Target: SufBD protein from Eubacteriales.

Target sequence: MEHEQIAAQVKKLTGKNNDAAYAALCTLEAESEASAAVCVFWDAFAAMLDDKRTYVRMRGMVLLACNAQWAGPEQVMEMLERYLAHITDEKAAAARWCVQRLPQFAAACPGCFPRARQALLCADLSRYSESMASLLERDIRAALKRLPEK

Starting minibinder: SKEKKKELKKEFIKVAKKIIKENPEEIEKLLKSGLSLSKLVKLAFKDYSELVNEIKAEDEDMFNELIYDFYELILEHQVKAEKQ

Predicted starting complex, target first:
Amino acid sequence: MEHEQIAAQVKKLTGKNNDAAYAALCTLEAESEASAAVCVFWDAFAAMLDDKRTYVRMRGMVLLACNAQWAGPEQVMEMLERYLAHITDEKAAAARWCVQRLPQFAAACPGCFPRARQALLCADLSRYSESMASLLERDIRAALKRLPEK
Amino acid sequence: SKEKKKELKKEFIKVAKKIIKENPEEIEKLLKSGLSLSKLVKLAFKDYSELVNEIKAEDEDMFNELIYDFYELILEHQVKAEKQ
Repeated sequence: MEHEQIAAQVKKLTGKNNDAAYAALCTLEAESEASAAVCVFWDAFAAMLDDKRTYVRMRGMVLLACNAQWAGPEQVMEMLERYLAHITDEKAAAARWCVQRLPQFAAACPGCFPRARQALLCADLSRYSESMASLLERDIRAALKRLPEK
Repeated sequence: SKEKKKELKKEFIKVAKKIIKENPEEIEKLLKSGLSLSKLVKLAFKDYSELVNEIKAEDEDMFNELIYDFYELILEHQVKAEKQ
């Protein structure tokens, strides 16, 4: 995709049309697998992580994770604490996506693994219902297997 | 208004819990079908379209957040059923 086409899709991610935003997310994720062209919008995805809308934060998590390979270890390290904060996102659905994508996000920066593992192990899940906390615990165990100590 | 939004949220959650309790197998089939959460809400709330339309008209961003509240309620019900 050309830069202008990518920019048009990125604008849809924060728009009011949820179906268009979901389609844009799928398109941008696929393009991010193929090239670094989407990664030029890294700062836009980082800003989405702070949005009060749950679905916007979740889309930001996905696009940061799939573009981490292009952003490189320094940018991943700079984003690390902001990303990790969402392990206990106020919405359980967003917390689950954060945890599930964390290994992909951190893979571009192996030096981040000890901090990422610490954040998962020390996560305070008391804000969630017992049922949602149990699902998050399953996600955390799966993510830890993908973040080896070495 | 703020008060109207609060009442619509309460009604949505009340109806959501009723739908899940009364139709657990239908909800499970919808969840496994791979539909987007937006489409899942449309199908699950088919008999409550006036409520859904009123929420969307009042605040579409609020409706989009309630979609995730419904999804969490479904997951909570499924986890409880696994433990029974």

All structures and effects reported here were computed, not measured, with each outcome resting on a model's assessment of the predicted interface.

## Variant 1: position 37

The binder loop change L37S was predicted to bind more tightly than the starting design and became the baseline. The starting design could not be placed reliably on the target, whereas this variant could. S37 itself made no stable target contact, so the benefit may have been indirect, perhaps through the shape of the loop.

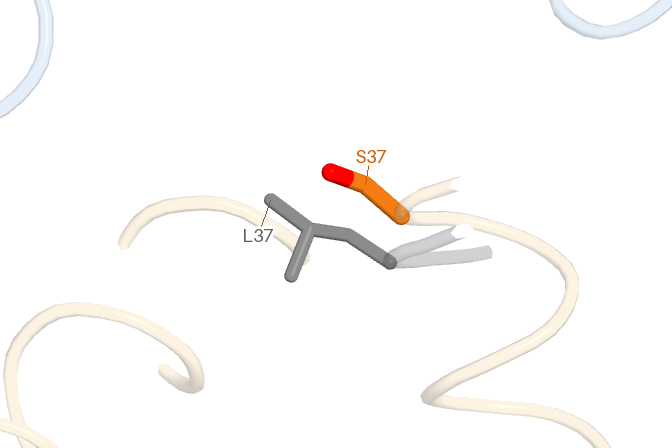
Binder change L37S, with the old side chain in gray and the new in orange; target residues, blue in close-ups, are too distant to appear here. Throughout, dashed lines are the polar contacts of just the one model drawn; the description keeps to bonds found in a majority of the models.

## Variant 2: positions 65, 72 and 80

With E65N, E72W and K80T in helix 5, the binder was predicted to bind much more weakly. In the baseline, E65 hydrogen-bonded to target T54, E72 hydrogen-bonded to the backbone of target A92 and A93, and K80 only grazed target S131. The variant had no reliable binding mode. Carboxylates suit backbone NH groups, so losing the glutamates was a plausible cause, although no change was tested alone.

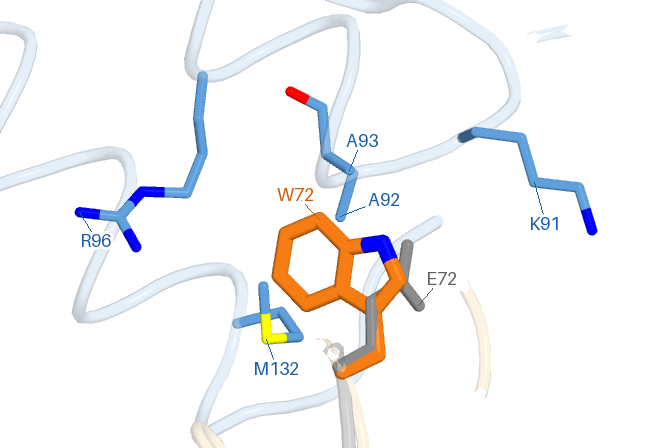
E72W, overlaid on the earlier design's pose, with target K91, A92, A93, R96 and M132.

## Variant 3: positions 76, 82 and 83

E76Q, E82Q and K83R, toward the end of helix 5, gave a variant predicted to bind much more weakly. E76 had hydrogen-bonded to target S129, while E82 and K83 had formed salt bridges with target R138 and E130, respectively. The variant's placement was uncertain. Neutralizing two acids may have spoiled the charge match, particularly opposite target R138.

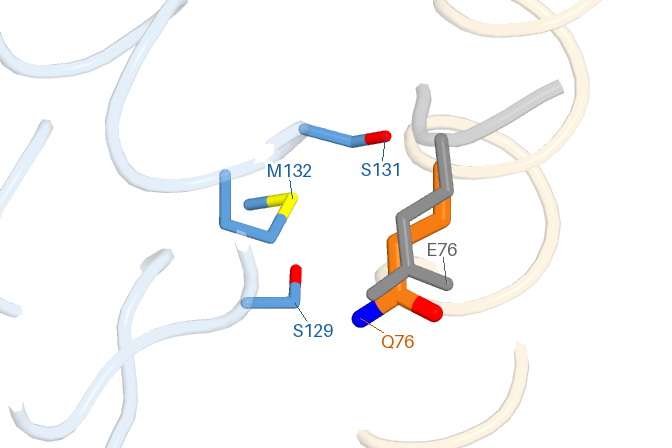
E76Q beside target S129, S131 and M132.

## Variant 4: positions 6, 38 and 79

Combining K6I in helix 1, S38Q in helix 3 and V79A in helix 5 produced a binder predicted to bind more weakly. K6 had made no lasting target contact, S38 had hydrogen-bonded to target D19, and V79 had rested against target S131 and L135. No dependable complex emerged. Alanine may have been too small to cover target L135, but its effect was not isolated.

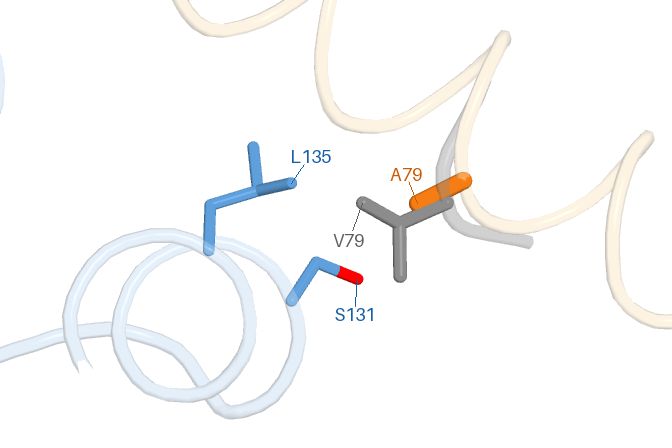
V79A beside target S131 and L135.

## Variant 5: positions 36, 72 and 79

The variant carrying S36W in the loop and E72L and V79Y in helix 5 was predicted to bind far more weakly. S36 had lain against target Y22, but the new contacts could not be assigned because the binder's position was unresolved. Leucine cannot reproduce the hydrogen bonds from E72 to the target backbone, and tyrosine may have crowded the site near target L135 that valine had filled.

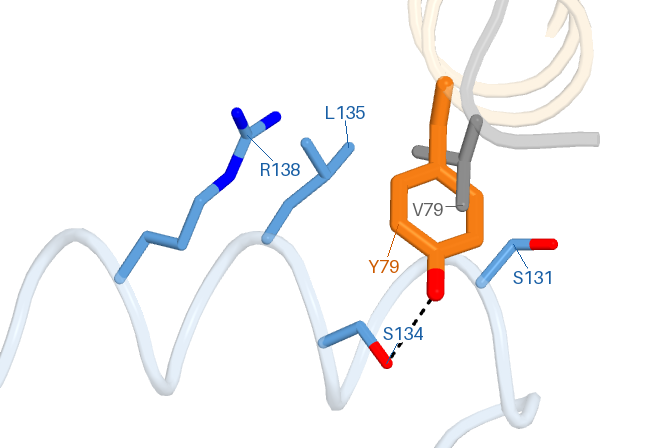
V79Y with target S131, S134, L135 and R138.

## Variant 6: positions 36, 53 and 68

S36H in the loop, N53D in helix 4 and Y68V in helix 5 yielded a binder predicted to bind much more tightly, and all three were carried forward. H36 kept the contact with target Y22 and added a backbone hydrogen bond to target Y55. V68 sat against target T54 and Y55, where Y68 had met target Y55 and M58. Binder position 53 had no stable contact in either form.

Along helix 5, I67, Y71 and E72 gained packing against target Y55, A93 and A92, respectively. Binder D61 and E65 lost contacts with target Y55, as did E72 with target M132. The smaller valine may have let the helix settle differently, though the gain belonged to the three changes together.

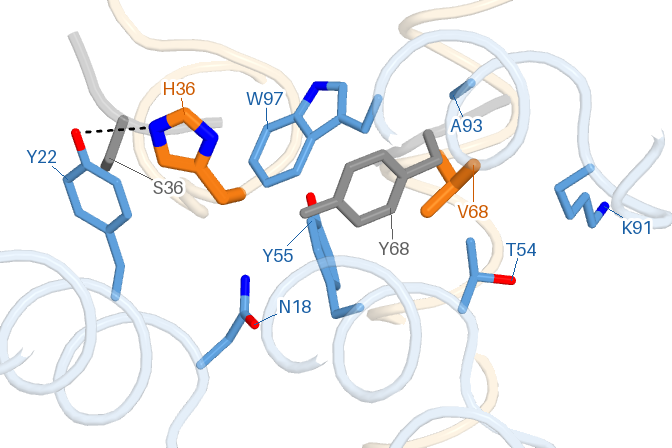
Y68V and S36H among target residues including Y22, T54, Y55 and A93.

## Variant 7: positions 35, 36 and 75

With L35Y and H36W in the loop and L75Y in helix 5, predicted binding was essentially unchanged, and the baseline was retained. Y35 reached target Y22, Y55 and W97, where L35 had no stable contact. W36 lay against target N18 and Y55 without the hydrogen bond seen for H36, and Y75 covered target M132 and L135 as leucine had. Binder Y71 left target A93. The added aromatic packing may have merely offset these losses.

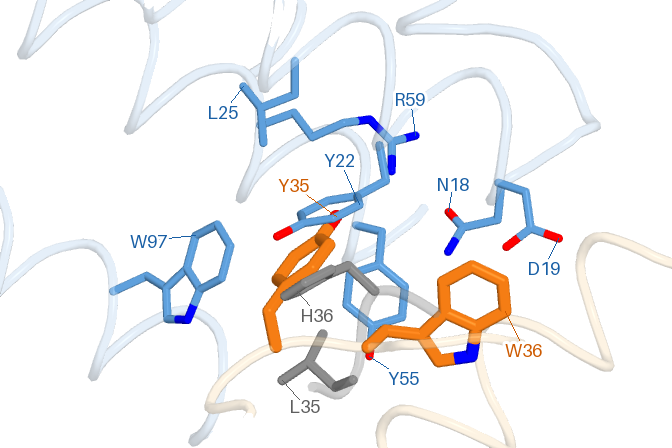
H36W and L35Y near target N18, Y22, Y55 and W97.

## Variant 8: positions 68, 76 and 80

The helix 5 changes V68T, E76H and K80Q gave a binder predicted to bind much more weakly. T68 still met target T54 and Y55, but brought a hydroxyl to a site that had held a methyl group. H76 kept only target S131, losing the hydrogen bond to target S129 and the packing against M132. Q80 gained a hydrogen bond to target S131, while binder E72 lost packing against target A92. Burying a polar group at 68 or fitting a ring at 76 could have been costly.

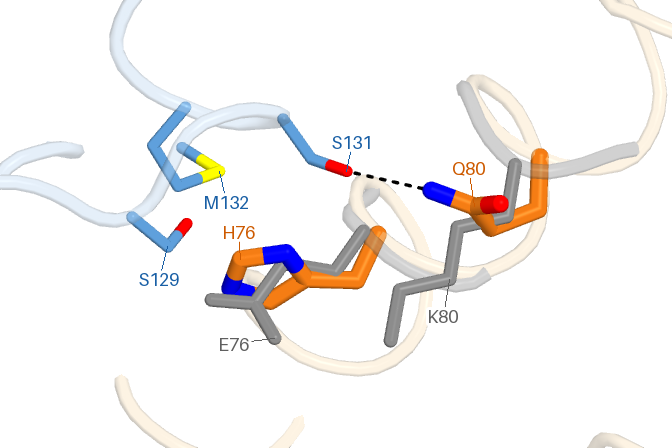
E76H and K80Q with target S129, S131 and M132.

## Variant 9: positions 60, 76 and 83

A variant with E60Y, E76S and K83H, all in helix 5, was predicted to bind about as tightly as the baseline and was not adopted. Y60, like E60, only brushed target K16. S76 made marginal contacts and no hydrogen bond to target S129, H83 gave up the salt bridge to target E130, and binder E72 gained contact with target M132. The polar interactions at 76 and 83 therefore appeared dispensable in this setting.

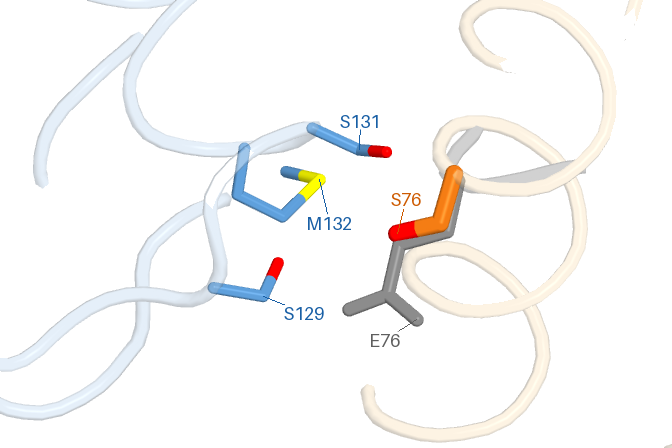
E76S next to target S129, S131 and M132.

## Variant 10: positions 35, 36 and 67

After the loop changes L35V and H36V and the helix 5 change I67Y, the binder was predicted to bind more weakly. Position 35 still lacked a stable contact. V36 scarcely reached target Y22 and lacked the backbone hydrogen bond to target Y55, while Y67 lost isoleucine's packing against that same Y55. A looser hold on these two tyrosines probably outweighed a new contact between binder E72 and target M132.

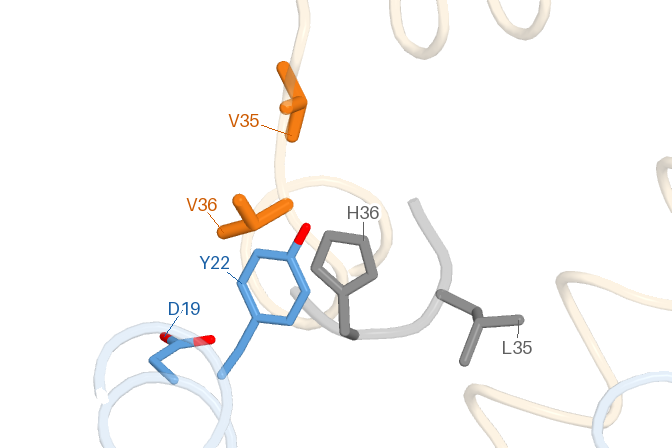
H36V and L35V near target D19 and Y22, with the old binder overlaid on the new pose.

## Variant 11: positions 36, 68 and 79

H36L, V68F and V79A together were predicted to make the binder bind far more weakly. In the loop, L36 spread over target Y22, Y55, M58 and W97, but the backbone hydrogen bond was gone. In helix 5, F68 added target M58 and A93 to valine's contacts, E72 lost packing against target A93, and A79 no longer reached target L135. Broader hydrophobic contact was not enough, possibly because phenylalanine displaced the helix or alanine left a gap.

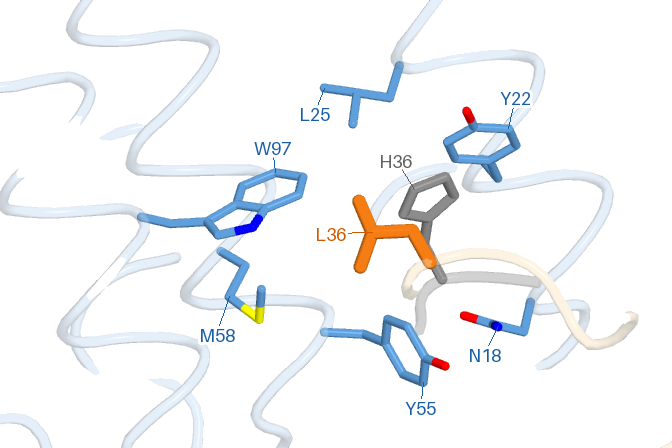
H36L with target N18, Y22, L25, Y55, M58 and W97.

## Variant 12: positions 38, 55 and 60

With S38Q in helix 3, I55V in helix 4 and E60M in helix 5, the binder was predicted to bind more tightly and became the baseline. Q38 packed against target D19 in place of serine's hydrogen bonds, and binder position 55 had no stable contact before or after. M60 lay against target K16, which glutamate had only skimmed. Methionine suits the aliphatic stem of a lysine and may have contributed, although the changes were not separated.

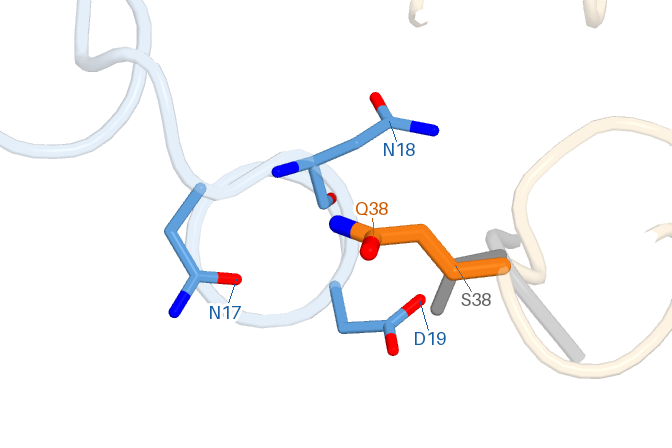
S38Q beside target N17, N18 and D19.

## Variant 13: position 65

The single helix 5 change E65S gave a variant predicted to bind much more weakly. E65 had hydrogen-bonded to both the backbone and the side chain of target T54. S65 made neither bond and only grazed target K91, and binder Q38 lost its contact with target D19. Serine was probably too short to reach the threonine, pointing to position 65 as an anchor.

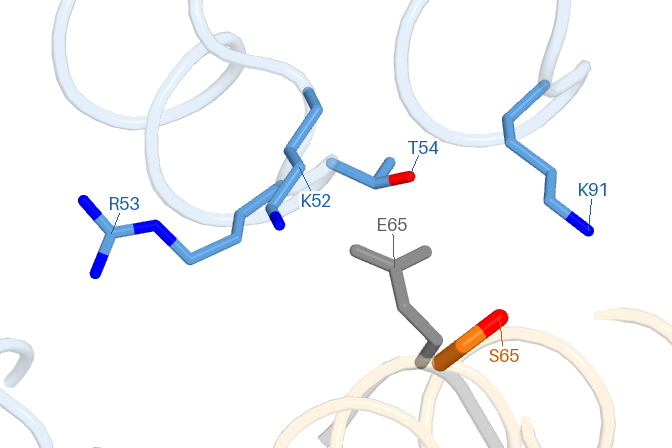
E65S with target K52, R53, T54 and K91.

## Variant 14: positions 61, 72 and 82

The helix 5 combination D61L, E72L and E82Q was predicted to bind far more weakly. D61 and E82 had formed salt bridges with target K16 and R138, and E72 had bonded to the backbone of target A92 and A93. The variant could not be positioned with confidence. Removing acids from both ends and the middle of the binding face likely took away interactions that aligned the helix.

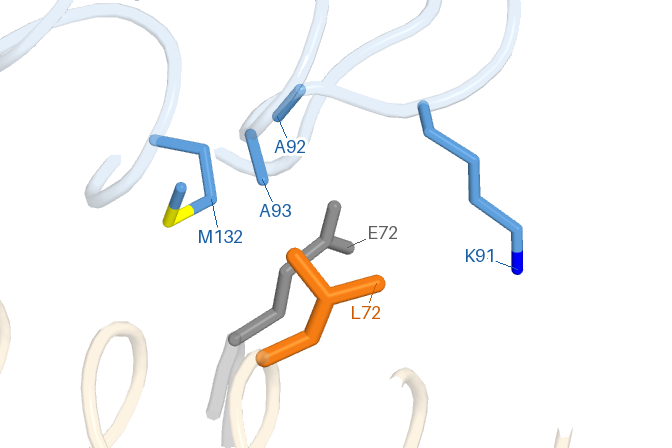
E72L, overlaid on the earlier design's pose, with target K91, A92, A93 and M132.

## Variant 15: positions 35, 65 and 83

Carrying L35I in the loop and E65Q and K83Y in helix 5, the binder was predicted to bind much more weakly. I35 lost the contact with target Y55 that L35 made in this baseline. Q65 preserved the hydrogen bonds to target T54, and Y83 exchanged the salt bridge with target E130 for glancing contacts with target S134 and R138. Binder E72 gained a salt bridge to target K91 but lost packing against target A92.

The contacts did not clearly explain so large a drop, since variant 9 had tolerated losing the bridge at 83. A neutral amide at 65 may have been a poorer hydrogen-bond acceptor than the carboxylate.

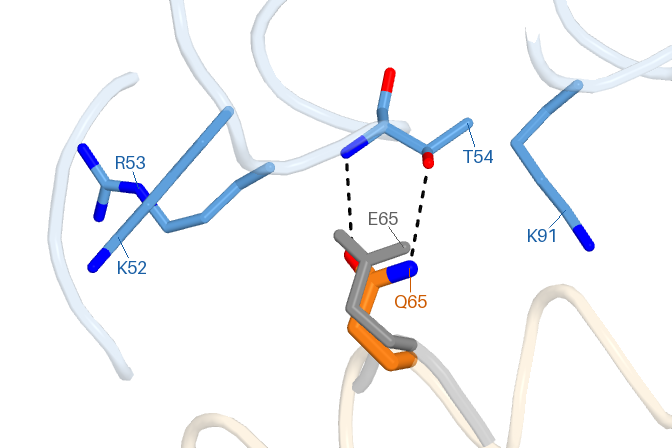
E65Q beside target K52, R53, T54 and K91.

## Variant 16: position 9

K9Y, in helix 1, left predicted binding about the same and was not kept. Neither lysine nor tyrosine made a persistent target contact, consistent with a position outside the interface.

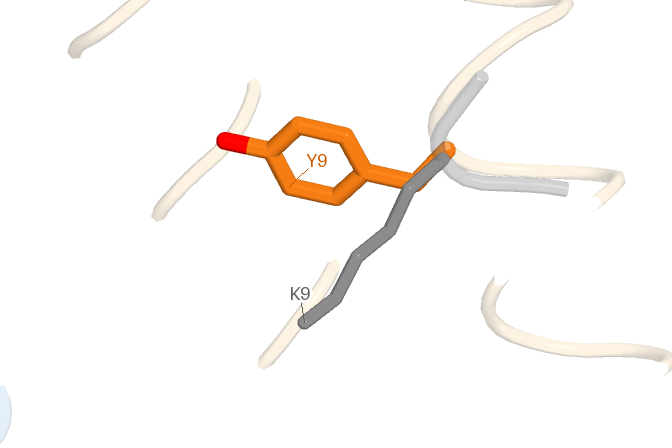
K9Y, with no target residue near enough to be drawn.

## Final design and target preferences

Variant 12 was the best design and was predicted to bind much more tightly than the start, with a confidently modelled interface. It carried S36H, L37S, S38Q, N53D, I55V, E60M and Y68V.

Final sequence: SKEKKKELKKEFIKVAKKIIKENPEEIEKLLKSGLHSQKLVKLAFKDYSELVDEVKAEDMDMFNELIVDFYELILEHQVKAEKQ

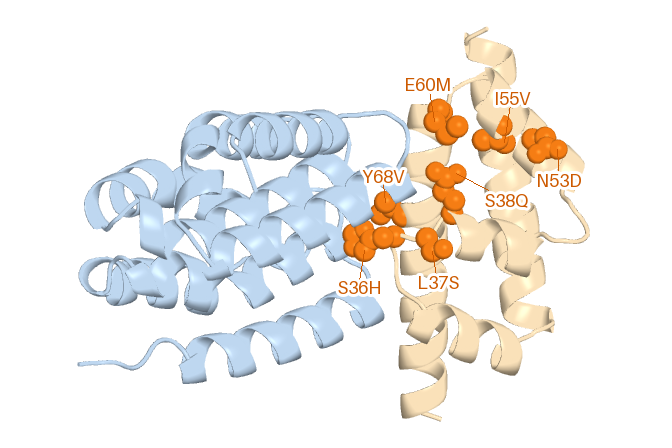
The final complex, with the target in pale blue, the binder in pale orange and side chains that differ from the start as orange spheres.

The predictions favored an interface carried by binder helix 5, with acids interspersed among aliphatic residues. Support was clearest for glutamate at 65, bonding to target T54. Combined changes also favored keeping E72 against the backbone of target A92 and A93, and D61 and E82 opposite target K16 and R138. Binder N64 and D69 engaged target K16 and K91 but were never varied. The preferred packing residues were I67 and V68 against target Y55, V79 against target L135 and M60 along target K16, with leucine or tyrosine at 75. In the loop, the predictions favored H36 beside target Y22, followed by S37.

Shortening or neutralizing E65, removing the other anchoring acids, replacing V68 with an aromatic or polar residue, and shrinking or enlarging V79 all accompanied weaker predicted binding, mostly in combination with other changes. Binder positions 76 and 83 tolerated serine and histidine, respectively, and extra hydrophobic bulk in the loop brought no predicted gain in the combinations tried.